Interviewer: The target is flagellar protein FliT from Paenibacillus: MMIQAMTFKLSQQIDDYLDLLNYAKLIGDLEWSADILQTLETLYNTGEEELRKDLEEQLWRQFDQVNARMMDLFVQIRQSEDEAHKQILLEQMWTLKLERITISQQLKTHTDKI

The starting antibody Fv, numbered sequentially along each chain, is: VH: QVQLQESGAELVRPGASVKLSCKASGYTSTDYYMNWVKQRPGQGLEWIGNIFVGSDNTNYNQKFKDKATLTVDKSSNTAYIQLSSPTSEDSAVYYCTRIDEYGAYWGQGTTLTVSA VL: DIQLTQSPALMSASPGEKVTMTCSASSSVATMYWYQQKPRSSPKPWIYLVLNLASGVPARFSGSGSGTSYSLTISSMEAEDAATYYCQQLKDNRYTFGGGTKLELK

A model of the two together, with the target as the first chain:
Amino acid sequence: MMIQAMTFKLSQQIDDYLDLLNYAKLIGDLEWSADILQTLETLYNTGEEELRKDLEEQLWRQFDQVNARMMDLFVQIRQSEDEAHKQILLEQMWTLKLERITISQQLKTHTDKI
Amino acid sequence: QVQLQESGAELVRPGASVKLSCKASGYTSTDYYMNWVKQRPGQGLEWIGNIFVGSDNTNYNQKFKDKATLTVDKSSNTAYIQLSSPTSEDSAVYYCTRIDEYGAYWGQGTTLTVSA
Amino acid sequence: DIQLTQSPALMSASPGEKVTMTCSASSSVATMYWYQQKPRSSPKPWIYLVLNLASGVPARFSGSGSGTSYSLTISSMEAEDAATYYCQQLKDNRYTFGGGTKLELK
């Protein structure tokens, strides 16, 4: 694993979270925005720690996946033509909320140890 | 304070349909799933299914889809499980449970005995 | 549906020993709940969202894991910890329970 490849991956993660931060602010989710800001601050202040542990890298990957799914669902809710379909989409968001909180807490714990 | 209060123990004959209840208090039930879990004596925990109270949408474990019917009465904040054509294999403790970001919550369990 | 395999199914530990039990998922999940159950009692919430202790759970308990591999650890076994422990996942609003790990005092 090259240091430059790890630096590039970290930079891409920061860009992805900046996109999510913009969207979280757009929909008015202040707690989600705060969580994203805290994650971004941790990434910057930790610097080029490198993803030395497979577990930490897996947690970041899962966090990206959950946030991407939530963004996709918000877009579908905005575009939905009927309330029954919107309700189904909102129910899918319910489980993703728990998953996001779990991963966010785990990332915070791992970051604070280092 | 979240509380789940289940109905009392039941003794039924084979084939006599039975309906168990779980009354929820201390939260807004329309925002959460209510789950039902079966445990036979000396056995592990088995998920039956759940219902999203706000929409009445259900998910069933395939094993139970022809055995159990989940419903909810929003006005009384009470979830129900109905077991069709009970047999001795349905003798178990039945729990209602829900989870959120602050933990998990379980009813006290309802013992169902199906006798010959 | 996602299968959860708990290992070992049965284990013993002396007071003061470190105990680790595992829960393996057949495909990736993002969260895990744990329950303690003693004979003739309902399951008690023990650990939620992988790493958070439920109210009243002693600090010697911890949870960890991600993806397909999760663990419950007791840093120092005590007699009251003898029980059966179940893991539970909820991906796509479909719950699965592990088969349980029975922990005995020895």

Designer: Every structure and every change in binding here is a prediction, not a measurement.

Interviewer: Does light N52R make the binder less effective in the predictions?

Designer: Yes, far less. N52 hydrogen-bonds to target Q105, while the arginine mutant has no reliable pose. Its long, charged side chain may not fit there.

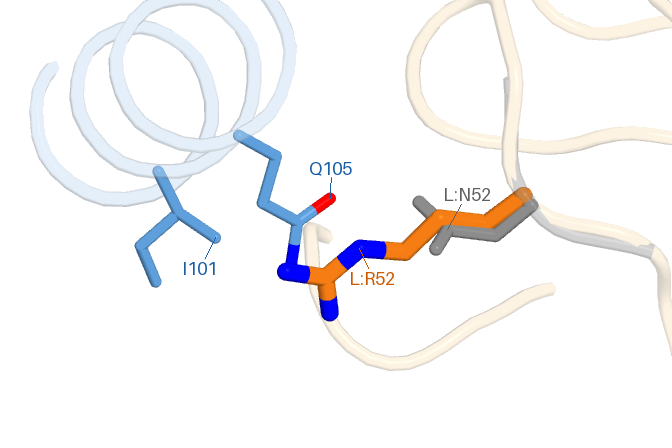
Light N52R overlaid on the earlier pose near target I101 and Q105, with the old side chain gray, the new one orange and target residues blue. Only one of the repeated predictions is pictured each time, with dashes for its possible hydrogen bonds; the description keeps to bonds found in a majority of the models.

Interviewer: What verdict would you give light D92N?

Designer: Unfavourable; predicted binding drops sharply. D92 only grazes target R69 and T95, yet with asparagine the model cannot place the binder confidently. Losing an attraction to positively charged R69 might contribute.

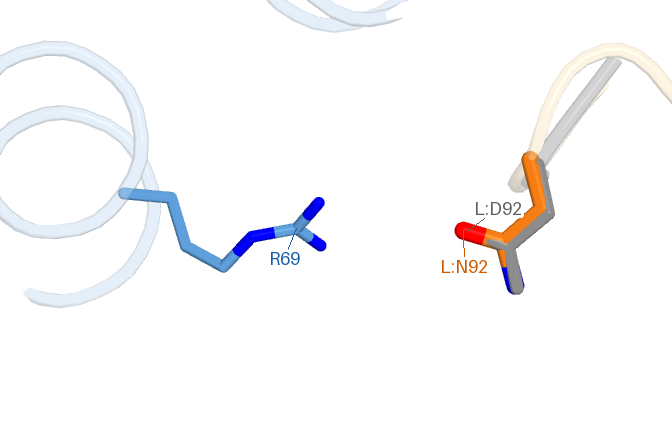
Light D92N overlaid on the earlier pose near target R69.

Interviewer: How does binding shift, if at all, with heavy Y33F and light M32I together?

Designer: It shifts upward in the model, making this the working design. Heavy Y33 lies against target W94; phenylalanine, without the hydroxyl, lies against E91 too. Light 32 makes no lasting target contact either way. Heavy F52 now reaches target L90, light L49 reaches L98, and light Y95 hydrogen-bonds to T95, though light L51 leaves Q106. Neither edit can take sole credit.

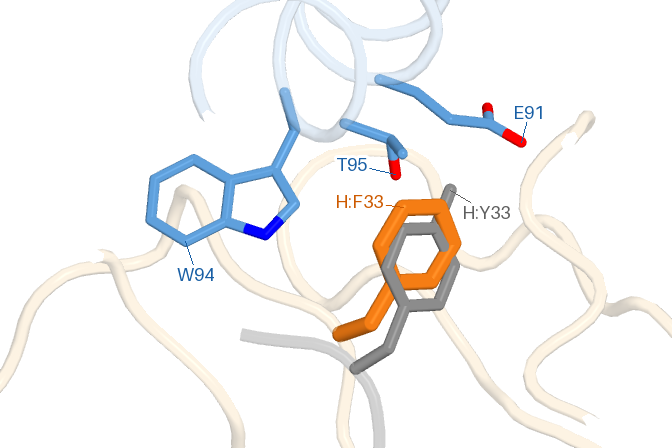
Heavy Y33F with target E91, W94 and T95.

Interviewer: Is light A30Q predicted to make it less effective?

Designer: Yes, much less. A30 rests against target E99, and glutamine leaves the pose uncertain. There is probably little room beyond a methyl group.

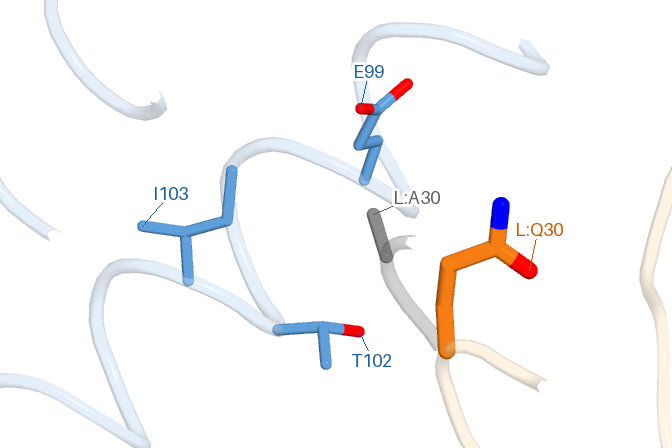
Light A30Q with target E99, T102 and I103.

Interviewer: What is your verdict on heavy T58A?

Designer: Favourable; computed binding goes up, and the edit joins the working design. Neither residue touches the target consistently, so contacts don't explain the gain.

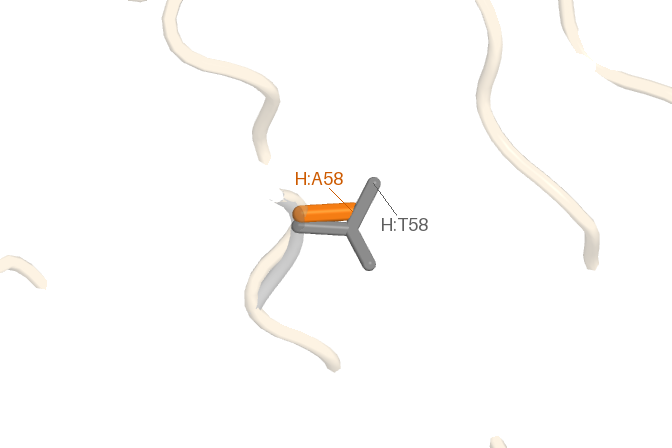
Heavy T58A, with no target residue close enough to draw.

Interviewer: Can you tell me whether binding shifts with heavy D56G?

Designer: It barely shifts in the prediction, so D56 stays. Neither residue has a stable target contact. Heavy Y32 picks up target W94, without evident benefit.

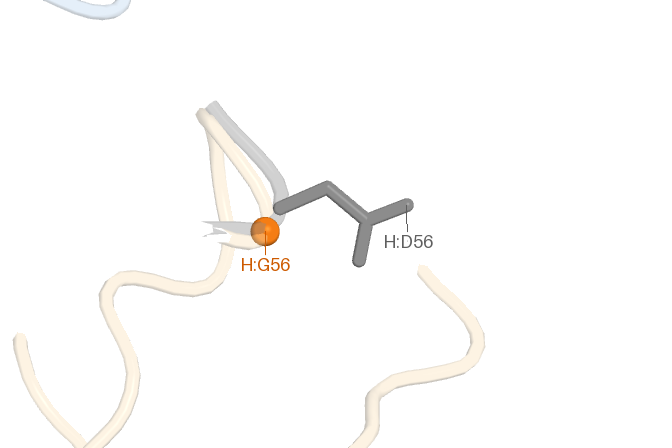
Heavy D56G, with no target residue within drawing range.

Interviewer: Does heavy G54K render the binder less effective?

Designer: No, it is predicted to be more effective, and the working design takes it. Glycine brushes target Q87, while lysine holds no lasting contact. Light N93 gains a hydrogen bond to the backbone of target E91, and heavy F52 loses target L90. The benefit may be indirect.

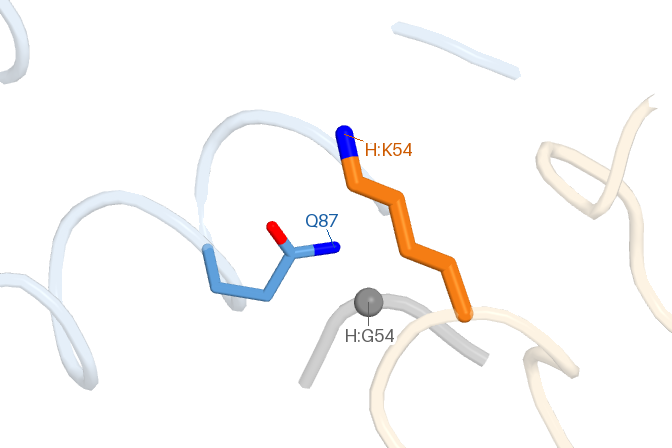
Heavy G54K with target Q87.

Interviewer: What verdict does light L90H get?

Designer: Unfavourable; modelled binding falls steeply. Leucine nestles against target T95 and L98, but histidine hardly reaches either, and light Y95 loses its hydrogen bond to T95. A polar ring seems a poor substitute on this largely nonpolar patch.

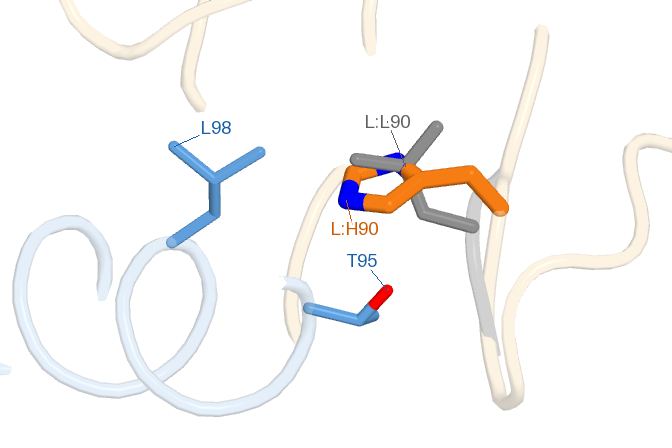
Light L90H with target T95 and L98.

Interviewer: How does binding shift, if at all, with heavy F33W/N57I?

Designer: It shifts far downward in the prediction. Tryptophan keeps phenylalanine's contacts with target E91 and W94. Isoleucine touches target I88 and E91 but cannot make asparagine's hydrogen bond to E91. That loss or the larger ring could be responsible; this mutant doesn't separate them.

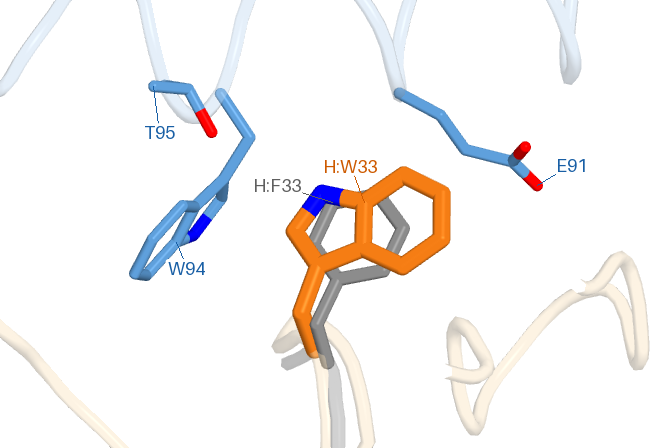
Heavy F33W with target E91, W94 and T95.

Interviewer: Does heavy F52Y make it less effective?

Designer: No; about equally effective in the model, so F52 stays. Both rings sit against target E91 and W94, and the hydroxyl appears to add little.

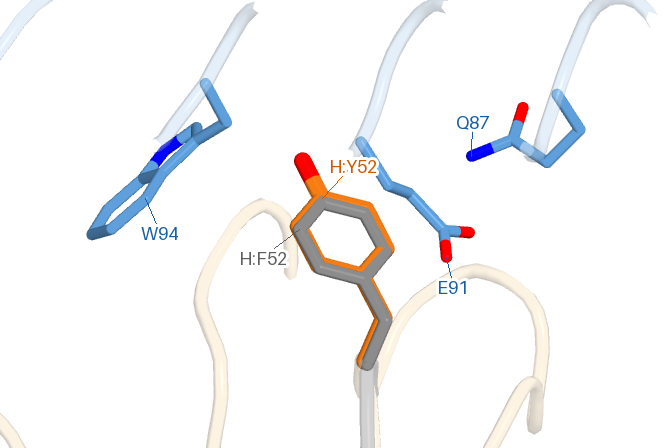
Heavy F52Y with target Q87, E91 and W94.

Interviewer: What verdict would you give light V50L/Y95H?

Designer: Unfavourable; expected binding goes down a long way. Leucine keeps valine's contacts with target T102 and Q106, but histidine loses tyrosine's hydrogen bond to T95. Light V29, L49 and L90 also lose contacts with target Q62, T102 and T95, respectively. New contacts from heavy N59 to E91 and light L51 to Q105 apparently don't compensate. Either edit could be the cause.

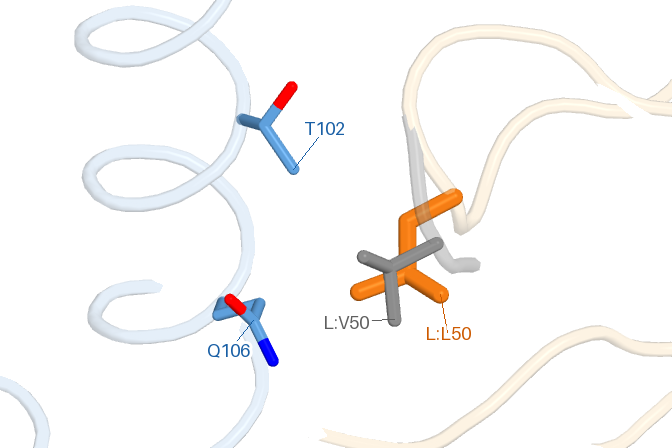
Light V50L with target T102 and Q106.

Interviewer: Could you say how binding shifts with light N93R?

Designer: It shifts sharply downward in the model. Asparagine hydrogen-bonds to target T95 and the backbone of E91. Arginine trades both bonds for a salt bridge to E91, and light L90 and Y95 lose T95 as well. One charge pair seems a poor exchange for that network.

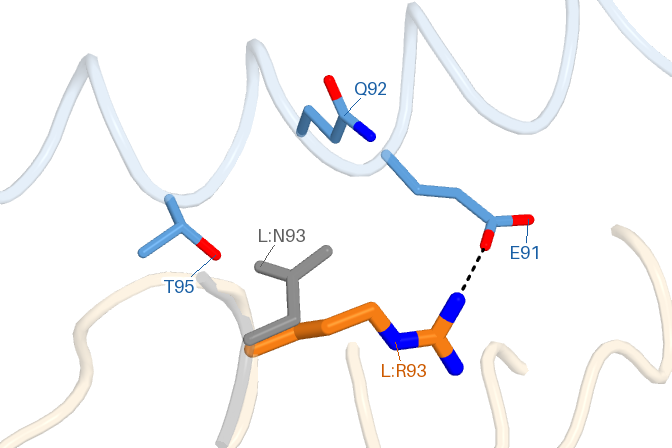
Light N93R with target E91, Q92 and T95.

Interviewer: Does light T31L render it less effective?

Designer: Yes, predicted binding is weaker. Threonine both touches and hydrogen-bonds to target T102. Leucine spreads across L98, E99 and T102 but has no hydroxyl for that bond, and light L90 and Y95 lose T95. The extra bulk may displace those neighbours.

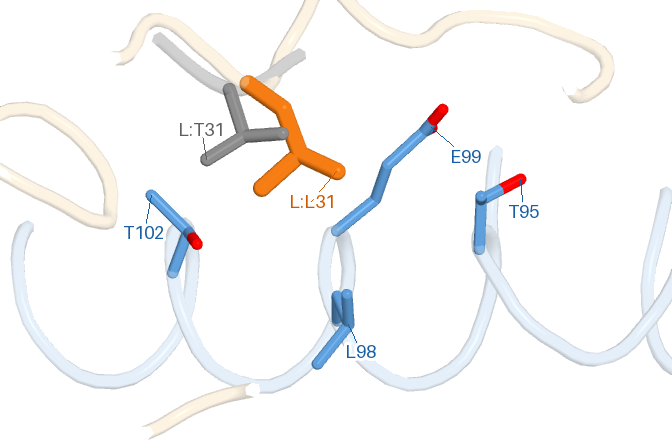
Light T31L with target T95, L98, E99 and T102.

Interviewer: What is your verdict on heavy F52P with light L90F?

Designer: Unfavourable; computed binding drops greatly. Proline gives up the ring's packing on target E91 and W94, only skimming E91, while light F90 retains T95 and L98. Heavy N57 loses E91 and light V29 loses Q62, though light L49 gains I101. Proline may distort its loop, but neither edit is isolated.

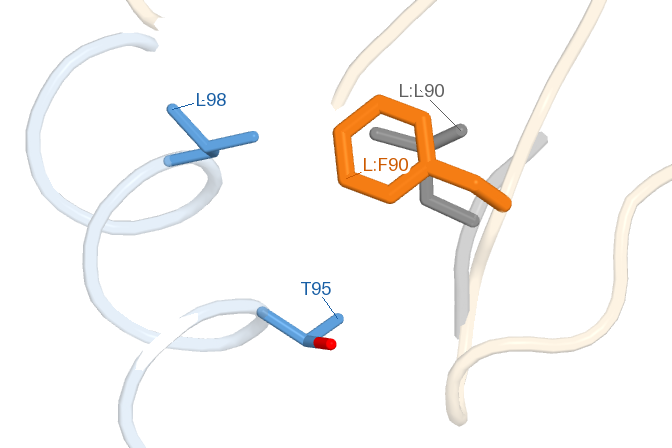
Light L90F with target T95 and L98.

Interviewer: How does binding shift, if at all, with heavy F33N?

Designer: It shifts far downward in the prediction. Phenylalanine covers target E91 and W94, whereas asparagine scarcely meets W94, and light L90 slips off T95. A small polar group probably cannot replace the ring's broad surface.

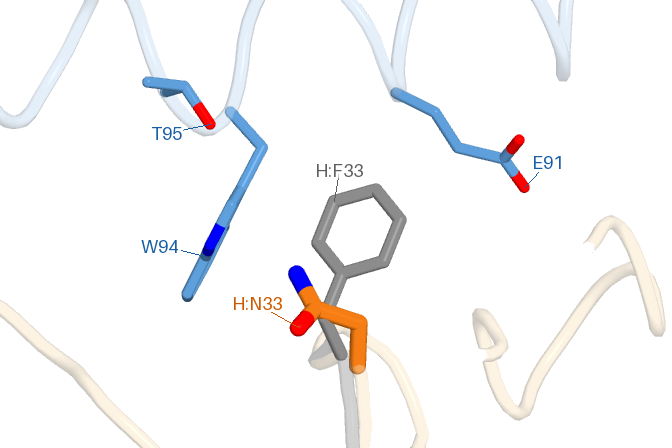
Heavy F33N with target E91, W94 and T95.

Interviewer: Which design comes out best overall?

Designer: The one carrying heavy Y33F/G54K/T58A and light M32I, with a confidently modelled interface and far better predicted binding than the start: VH: QVQLQESGAELVRPGASVKLSCKASGYTSTDYFMNWVKQRPGQGLEWIGNIFVKSDNANYNQKFKDKATLTVDKSSNTAYIQLSSPTSEDSAVYYCTRIDEYGAYWGQGTTLTVSA VL: DIQLTQSPALMSASPGEKVTMTCSASSSVATIYWYQQKPRSSPKPWIYLVLNLASGVPARFSGSGSGTSYSLTISSMEAEDAATYYCQQLKDNRYTFGGGTKLELK

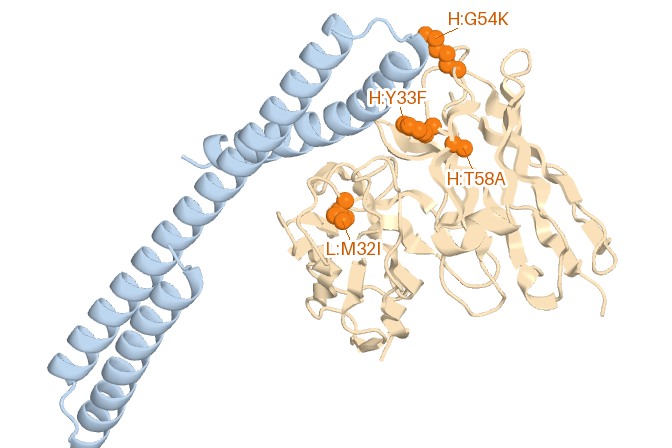
The whole final complex, target pale blue and binder pale orange, with side chains that differ from the start as orange spheres.

Interviewer: What does this target want from a binder?

Designer: The predictions favour a close fit along its helical surface from Q87 to Q106. Target E91 and W94 suit aromatic rings: phenylalanine at heavy 33, and phenylalanine or tyrosine at heavy 52. Heavy S55 and N57 supply hydrogen bonds to E91.

Around target T95, they favour leucine at light 90, which also covers L98, with light N93 and Y95 as hydrogen-bond partners. Further along, they favour compact side chains: light A30 against target E99, light T31 bonding to T102, and light N52 bonding to Q105. Light L49, V50 and L51 add nonpolar packing on T102 and Q106.

They also favour keeping light D92, and heavy K54 and A58, which help without steady target contact. They disfavour crowding light 30, placing polar residues at heavy 33 or light 90, and trading short hydrogen-bonding side chains for arginine or leucine, even when the replacement makes new contacts.